Scientist: The target is a WG repeat-containing protein from Bacteroidales: MLFAVEKNGLYGYTNIKGDTVIACIYPLVYTDTISQIGFVADNEGKIRCIDHCGKFLFYVYPYDNGPDYPSDGLFRIMDENGLIGYADTLGHVVITPRFKFGFPSKDGVAKVTNEGVLRIDSTSFDPHECWVSERWYTIRTKP

The starting minibinder is: NKRLRRLRKRLKRLRKAARELDKVLFKEGVEDPEDFAGSGLKKQFRKQRKKIIKEILKIIKKQKR

Predicted structure:
Amino acid sequence: MLFAVEKNGLYGYTNIKGDTVIACIYPLVYTDTISQIGFVADNEGKIRCIDHCGKFLFYVYPYDNGPDYPSDGLFRIMDENGLIGYADTLGHVVITPRFKFGFPSKDGVAKVTNEGVLRIDSTSFDPHECWVSERWYTIRTKP
Amino acid sequence: NKRLRRLRKRLKRLRKAARELDKVLFKEGVEDPEDFAGSGLKKQFRKQRKKIIKEILKIIKKQKR
Repeated sequence: MLFAVEKNGLYGYTNIKGDTVIACIYPLVYTDTISQIGFVADNEGKIRCIDHCGKFLFYVYPYDNGPDYPSDGLFRIMDENGLIGYADTLGHVVITPRFKFGFPSKDGVAKVTNEGVLRIDSTSFDPHECWVSERWYTIRTKP
Repeated sequence: NKRLRRLRKRLKRLRKAARELDKVLFKEGVEDPEDFAGSGLKKQFRKQRKKIIKEILKIIKKQKR
């Protein structure tokens, strides 16, 4: 069990004895207490998933400018190119990043696409961004 | 340091508020808040949080120099 601490404006993690286990190098953390994995922001604002040793595992899909929430026991992850995959809450990659867009897993499936664009929906009083694709399909996220 | 604490506290509060809105949207039958996330209230929360994150990173970058 590791606990978030701040030193000189940066976050790291200590054990219960107060020993530093993960150096204070992160400008922002999303996880207060690490059991197996934690979410932190790097210097570019990208969300990283790290393990209890501070090892980088993958990037996390940013939902509302924070780490994606688990759905169906899975959360969306990303590679350096922004392709979407899925991991479980223990930090195991279930589906390697490969989709351009992908929705949260629900009932053992996820709606995904390999193509499309981010478009502003201007049909409302408050324009918003949405994913537009001509080729959505469903993948199985659980056996 | 005081400014960093205020920005981080505000960021945490805004994310919590946005999540509570998600719960309401789910109760009202919104099937995918990701598609609805561009609505006025969700967009305002997202914009404010993005601005706060950028300011935090800017302050940290200046402290390293």

All structures and outcomes here come from computational predictions, not measurements.

What is the expected outcome of Glu34→Asn/Gln63→Leu in the binder?

Colleague: Binding is likely much impaired. Glu34, in the loop, rests against the target's Tyr63, while Gln63, in helix 2, only grazes its Asn8. The variant has no reliable placement, so neither substitution can be singled out.

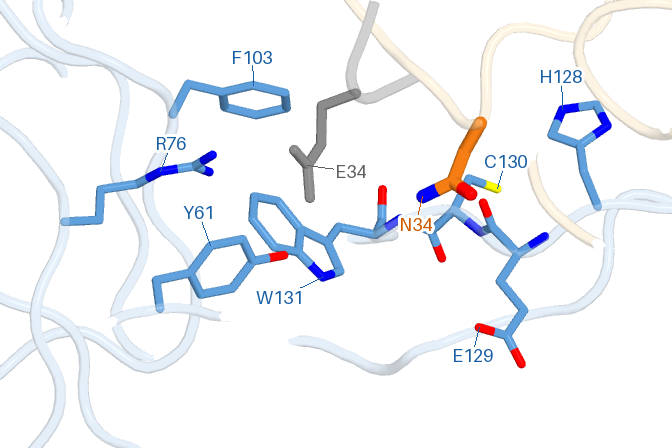
Glu34→Asn overlaid on the parent's pose near target Tyr61, Arg76 and Phe103, with the old side chain gray, the new orange and target residues blue. These views use one predicted model apiece and draw its polar contacts as dashes; the description keeps to bonds found in a majority of the models.

Scientist: Does Arg8→Tyr/Leu57→Lys make a better or worse binder?

Colleague: A far worse one, by prediction. Arg8, in helix 1, forms a salt bridge with target Glu6, hydrogen-bonds to the Gly9 and Pro27 backbones and lies against Tyr11. Binder Leu57 also meets that proline. No dependable pose emerges, perhaps because tyrosine removes a useful charge while lysine adds one at a nonpolar contact.

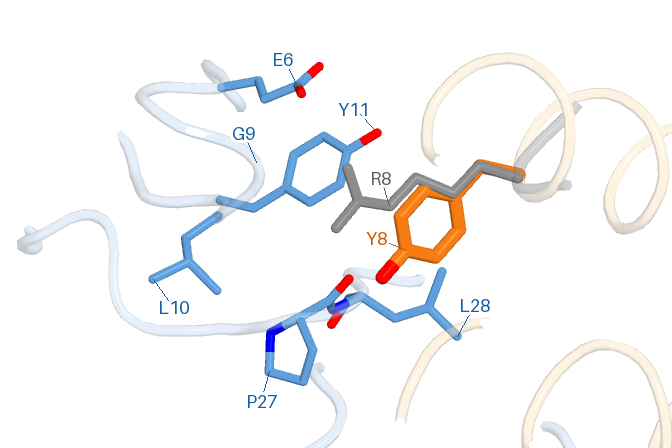
Arg8→Tyr overlaid on the parent's pose near target Glu6, Gly9, Tyr11 and Pro27.

Scientist: Is Lys64→Gln likely to strengthen binding?

Colleague: No, it is probably neutral. At the end of helix 2, lysine brushes target Asn43 and glutamine brushes Leu10, so little seems at stake. The starting design remains the parent.

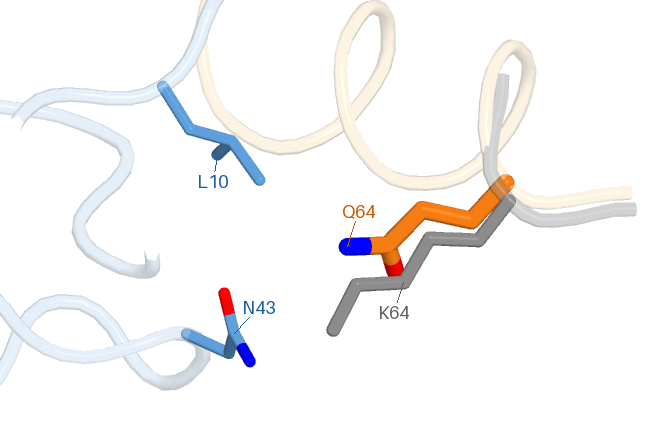
Lys64→Gln with target Leu10 and Asn43.

Scientist: Is Asp32→Trp/Ser39→Met/Ile53→Leu beneficial, detrimental or neutral?

Colleague: Detrimental, the predictions say. In the binder's loop, Trp32 keeps aspartate's contact with target Phe103 and adds Pro104, while positions 39 and 53 stay marginal. The added packing leaves the loss unexplained.

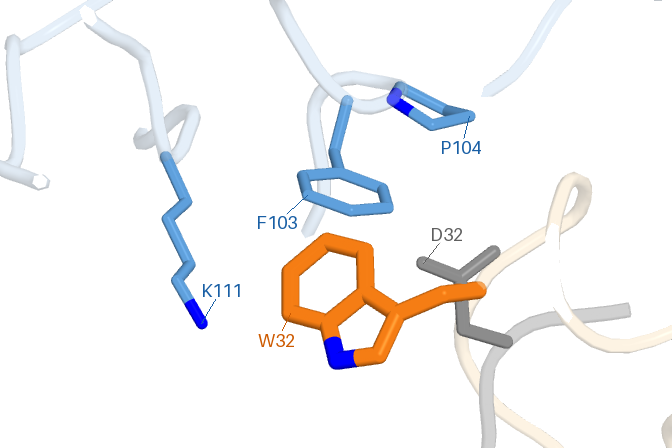
Asp32→Trp with target Phe103 and Pro104.

Scientist: Does Arg19→Val/Lys42→Asn/Lys50→Tyr strengthen or weaken the complex?

Colleague: It is predicted to weaken it. Binder position 19 moves from target Tyr69 to Asp64, position 42 loses its salt bridge to that aspartate, and Tyr50 makes only glancing contact. The pose shifts too. Removing positive charge from an acidic interface may be responsible.

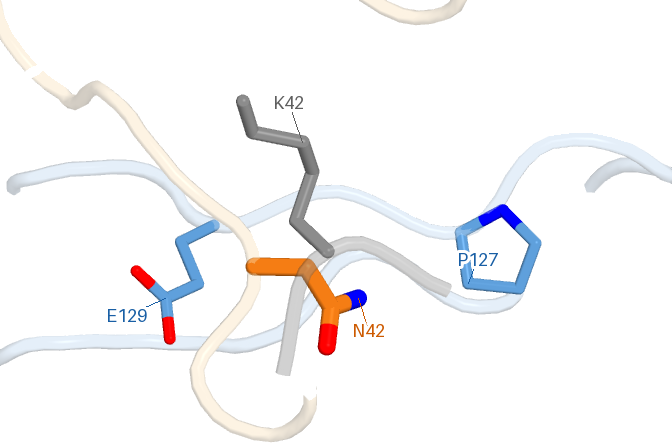
Lys42→Asn near target Pro127 and Glu129, with the parent overlaid on the new pose.

Scientist: How is Glu34→Arg expected to compare with the parent?

Colleague: Binding is likely improved. Arginine keeps the contact with target Tyr63, reaches Tyr69 and Pro104, pairs with Asp68 and hydrogen-bonds to the Tyr69 backbone. Its length and charge seem to suit this aromatic, acidic patch. This becomes the parent.

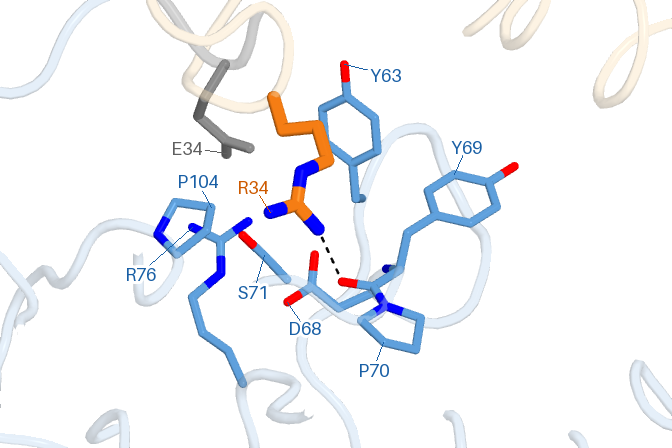
Glu34→Arg with target Tyr63, Asp68, Tyr69 and Pro104.

Scientist: Is the binder better or worse with Lys50→Arg?

Colleague: Worse, as modelled. Either residue in helix 2 only skims target Asn65. However, binder Arg34 loses its links to target Tyr63, Asp68 and the Tyr69 backbone, so the cost may be indirect.

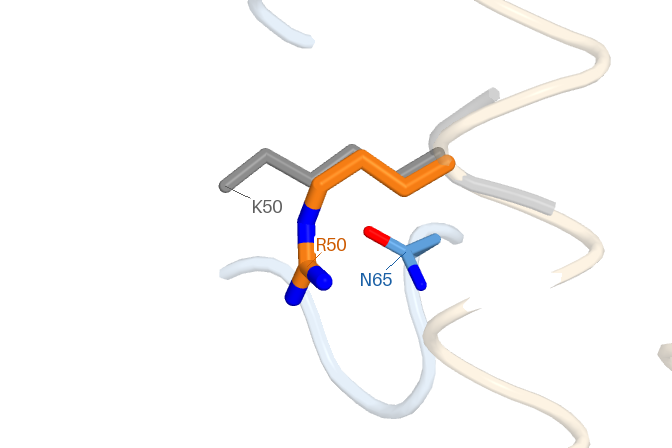
Lys50→Arg with target Asn65.

Scientist: Is Gly40→Glu likely to tighten binding?

Colleague: No, it probably weakens it. Gly40, at the start of helix 2, lies near target Asp126, whereas glutamate finds no stable partner. The pose shifts, and binder Arg34 loses its salt bridge. Added bulk or repulsion from the aspartate could be the cause.

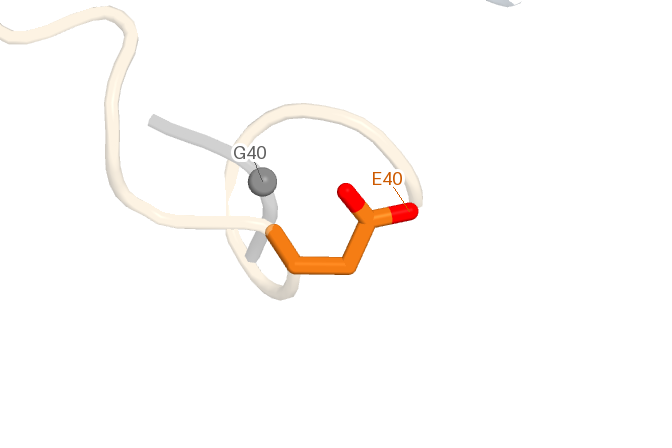
Gly40→Glu with the parent overlaid on the new pose and no target residue close enough to draw.

Scientist: Which label fits Lys12→Glu: beneficial, detrimental or neutral?

Colleague: Strongly detrimental, by prediction. Lys12, in helix 1, forms a salt bridge with the target's Asp32. Glutamate makes no lasting contact, and binder Arg15 lets go of target Tyr69. Replacing attraction with like charges is the probable reason.

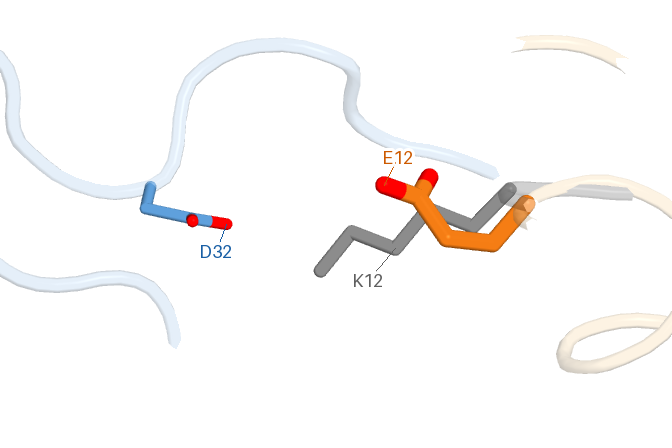
Lys12→Glu with target Asp32.

Scientist: Does Arg15→Tyr/Arg34→Met make the complex stronger or weaker?

Colleague: Much weaker, in the predictions. Binder Arg15 hydrogen-bonds to target Tyr69 and the Tyr63 and Pro67 backbones, and Arg34 pairs with target Asp68. Neither replacement offers arginine's charge or array of hydrogen-bond donors. With no trustworthy pose, their separate effects are unclear.

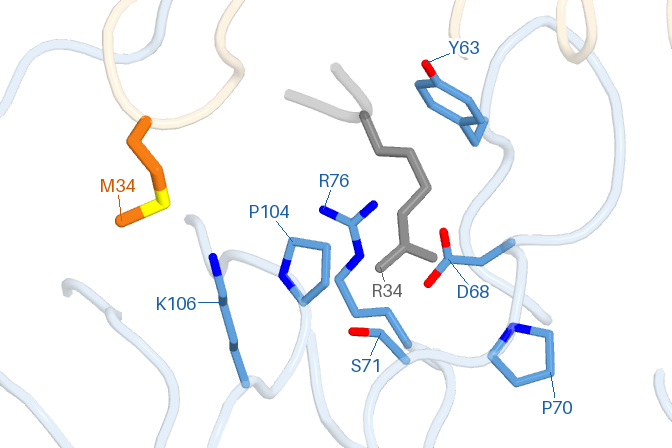
Arg34→Met overlaid on the parent's pose near target Tyr63, Asp68 and Pro104.

Scientist: What is expected from Arg34→Glu/Arg49→Ile?

Colleague: Likely improved binding. The restored Glu34 pairs with target Arg76 instead of Asp68 and lies against Tyr63 and Phe103. Ile49 gives up arginine's bonds to target Asp64 but stays against Asn65, where binder Lys50 and Ile53 now settle too.

Only Ile49 distinguishes this design from the start, so it earns the credit for that gain, perhaps by letting helix 2 sit more snugly. This is the new parent.

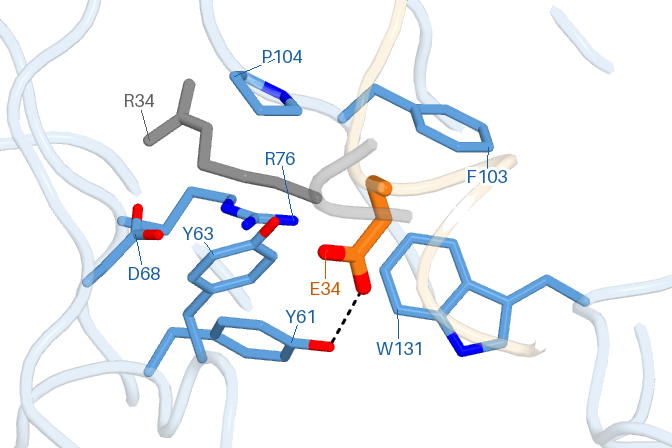
Arg34→Glu with target Tyr63, Asp68, Arg76 and Phe103.

Scientist: Does Arg19→Phe give a better or worse binder?

Colleague: A much worse one is predicted. Both side chains reach from helix 1 to target Tyr69, so the contacts don't explain it. Arginine's charge may matter on this acidic surface.

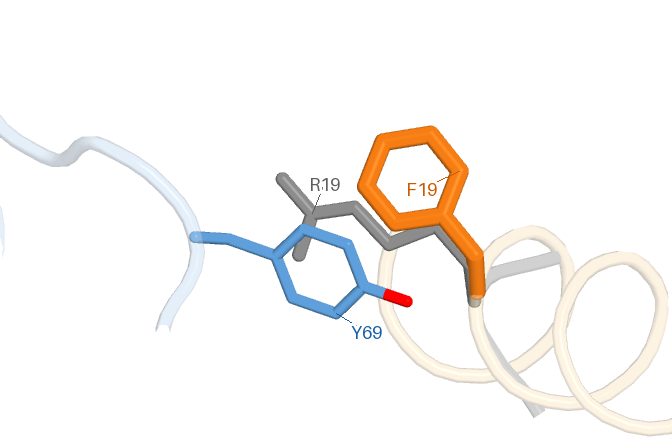
Arg19→Phe with target Tyr69.

Scientist: Is Glu34→Asn on its own likely to strengthen binding?

Colleague: No, it is probably neutral. Asparagine keeps target Phe103 but loses Tyr63 and the Arg76 salt bridge, which therefore seems dispensable. That casts suspicion on Gln63→Leu, or the combination, in the first design, although the parent differed. Glu34 stays.

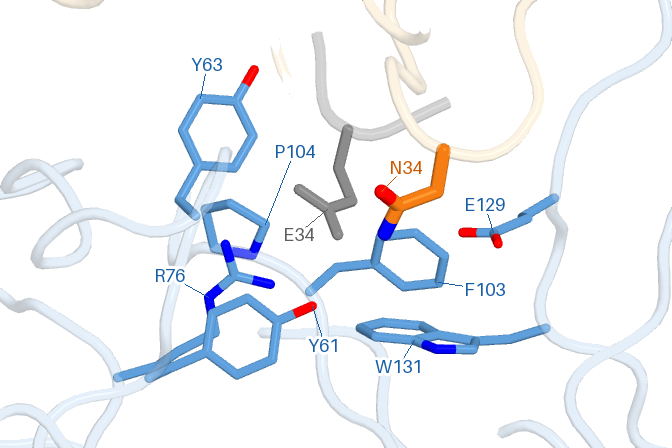
Glu34→Asn with target Tyr63, Arg76 and Phe103.

Scientist: Would you call Arg19→Met beneficial, detrimental or neutral?

Colleague: Highly detrimental, as computed. Methionine still meets target Tyr69, though binder Arg15 loses its hydrogen bond to that residue. As with phenylalanine, nonpolar packing seems unable to replace arginine's charged, polar tip.

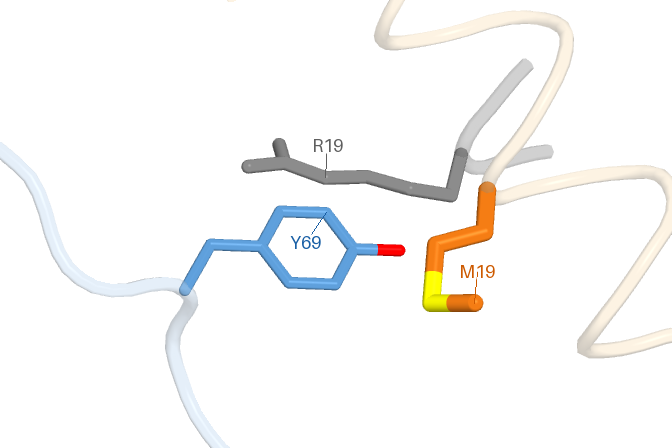
Arg19→Met with target Tyr69.

Scientist: Does Asp32→Asn/Asp35→Thr/Lys43→Arg strengthen or weaken the complex?

Colleague: It is predicted to strengthen it. In the binder's loop, Asn32 stays against target Phe103, while Thr35 and Glu34 gain contact with Trp131. Arg43 rests on target Ile120, where lysine only grazed Pro127. Better packing and less negative charge may both help, though no substitution is isolated. All three carry forward.

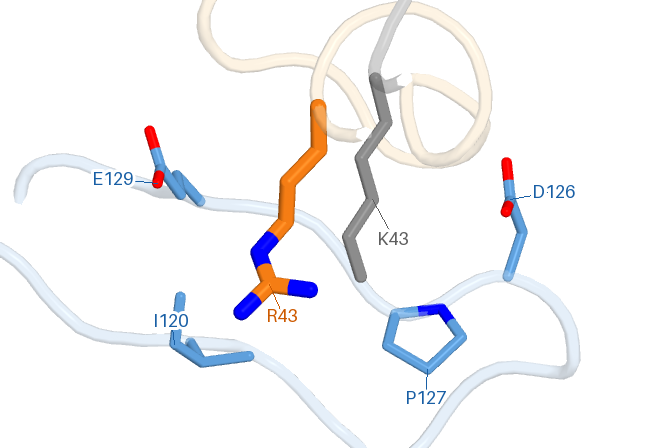
Lys43→Arg with target Ile120, Asp126, Pro127 and Glu129.

Scientist: What is the expected outcome of Lys12→Glu/Pro33→Arg/Glu34→Ile?

Colleague: Binding is likely severely impaired. None of the new residues holds a steady contact. Position 12 loses target Asp32, and position 34 loses target Tyr61, Tyr63, Arg76 and Trp131. Lys12→Glu was very costly alone, so it may account for much of this.

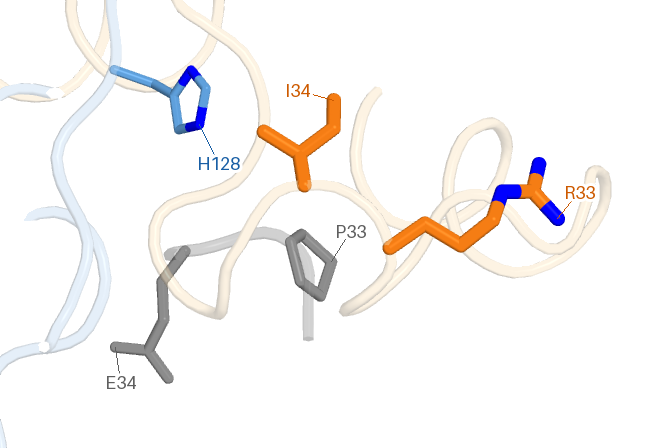
Glu34→Ile and Pro33→Arg near target His128, with the parent overlaid on the new pose.

Scientist: Is Phe26→Arg/Asn32→Asp/Lys50→Arg better or worse than the parent?

Colleague: Worse, by prediction. Binder Arg26 gains only a faint contact with target Tyr63, and position 32 keeps target Phe103. Arg50 loosens the contact with target Asn65, and Thr35 leaves target Trp131. Lys50→Arg also hurt alone, making it a plausible contributor.

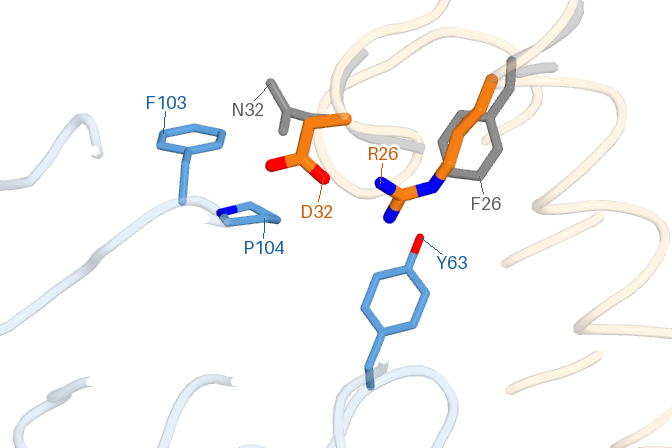
Asn32→Asp and Phe26→Arg with target Tyr63, Phe103 and Pro104.

Scientist: Is Leu41→Ile/Arg46→Leu likely to strengthen binding?

Colleague: No, it probably weakens it greatly. Binder position 41 loses only a slight contact with target Asp126. Arg46, in helix 2, bridges target Asp64 and Glu129, whereas leucine merely rests against Asp64. The binder's loop also loses target Lys106 and Trp131. The missing charge is the likelier cause, though it isn't tested alone.

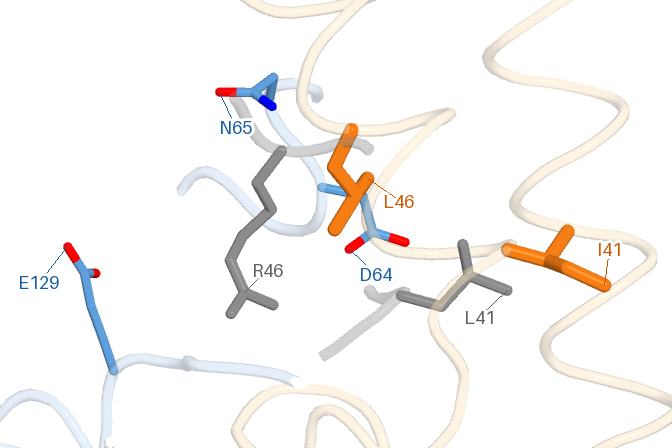
Arg46→Leu and Leu41→Ile with target Asp64, Asn65 and Glu129.

Scientist: Which design is best overall?

Colleague: The one carrying Asp32→Asn/Asp35→Thr/Lys43→Arg/Arg49→Ile, with Glu34 as at the start. It has a confidently modelled interface and is predicted to bind far better than the starting design: NKRLRRLRKRLKRLRKAARELDKVLFKEGVENPETFAGSGLKRQFRKQIKKIIKEILKIIKKQKR

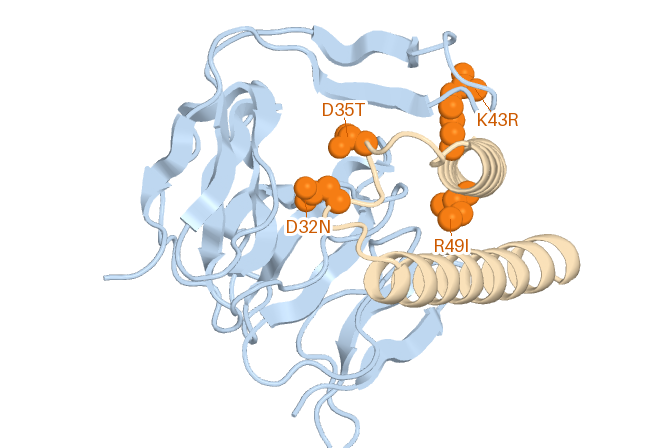
The final complex, with the target pale blue, the binder pale orange and side chains that differ from the start as orange spheres.

Scientist: What does this target want from a binder?

Colleague: The predictions favor positive side chains facing its acidic residues: binder Arg8 at target Glu6, Lys12 at Asp32, Lys42 at Asp64, and Arg46 between Asp64 and Glu129. They also favor Arg19 against target Tyr69. Single substitutions support Lys12 and Arg19 most directly.

For packing, they favor binder Ile49, Lys50 and Ile53 around target Asn65, with aliphatic Leu11, Leu57 and Ile60 on the target's Leu10, Pro27 and Leu28 patch. Neutral, polar Asn32 and Thr35 in the binder's loop, beside target Phe103 and Trp131, are favored as a group with Arg43. Binder position 34 accepts glutamate, arginine or asparagine, depending on the parent.

They disfavor glutamate at binder positions 12 and 40, nonpolar residues at 19 and arginine at 50.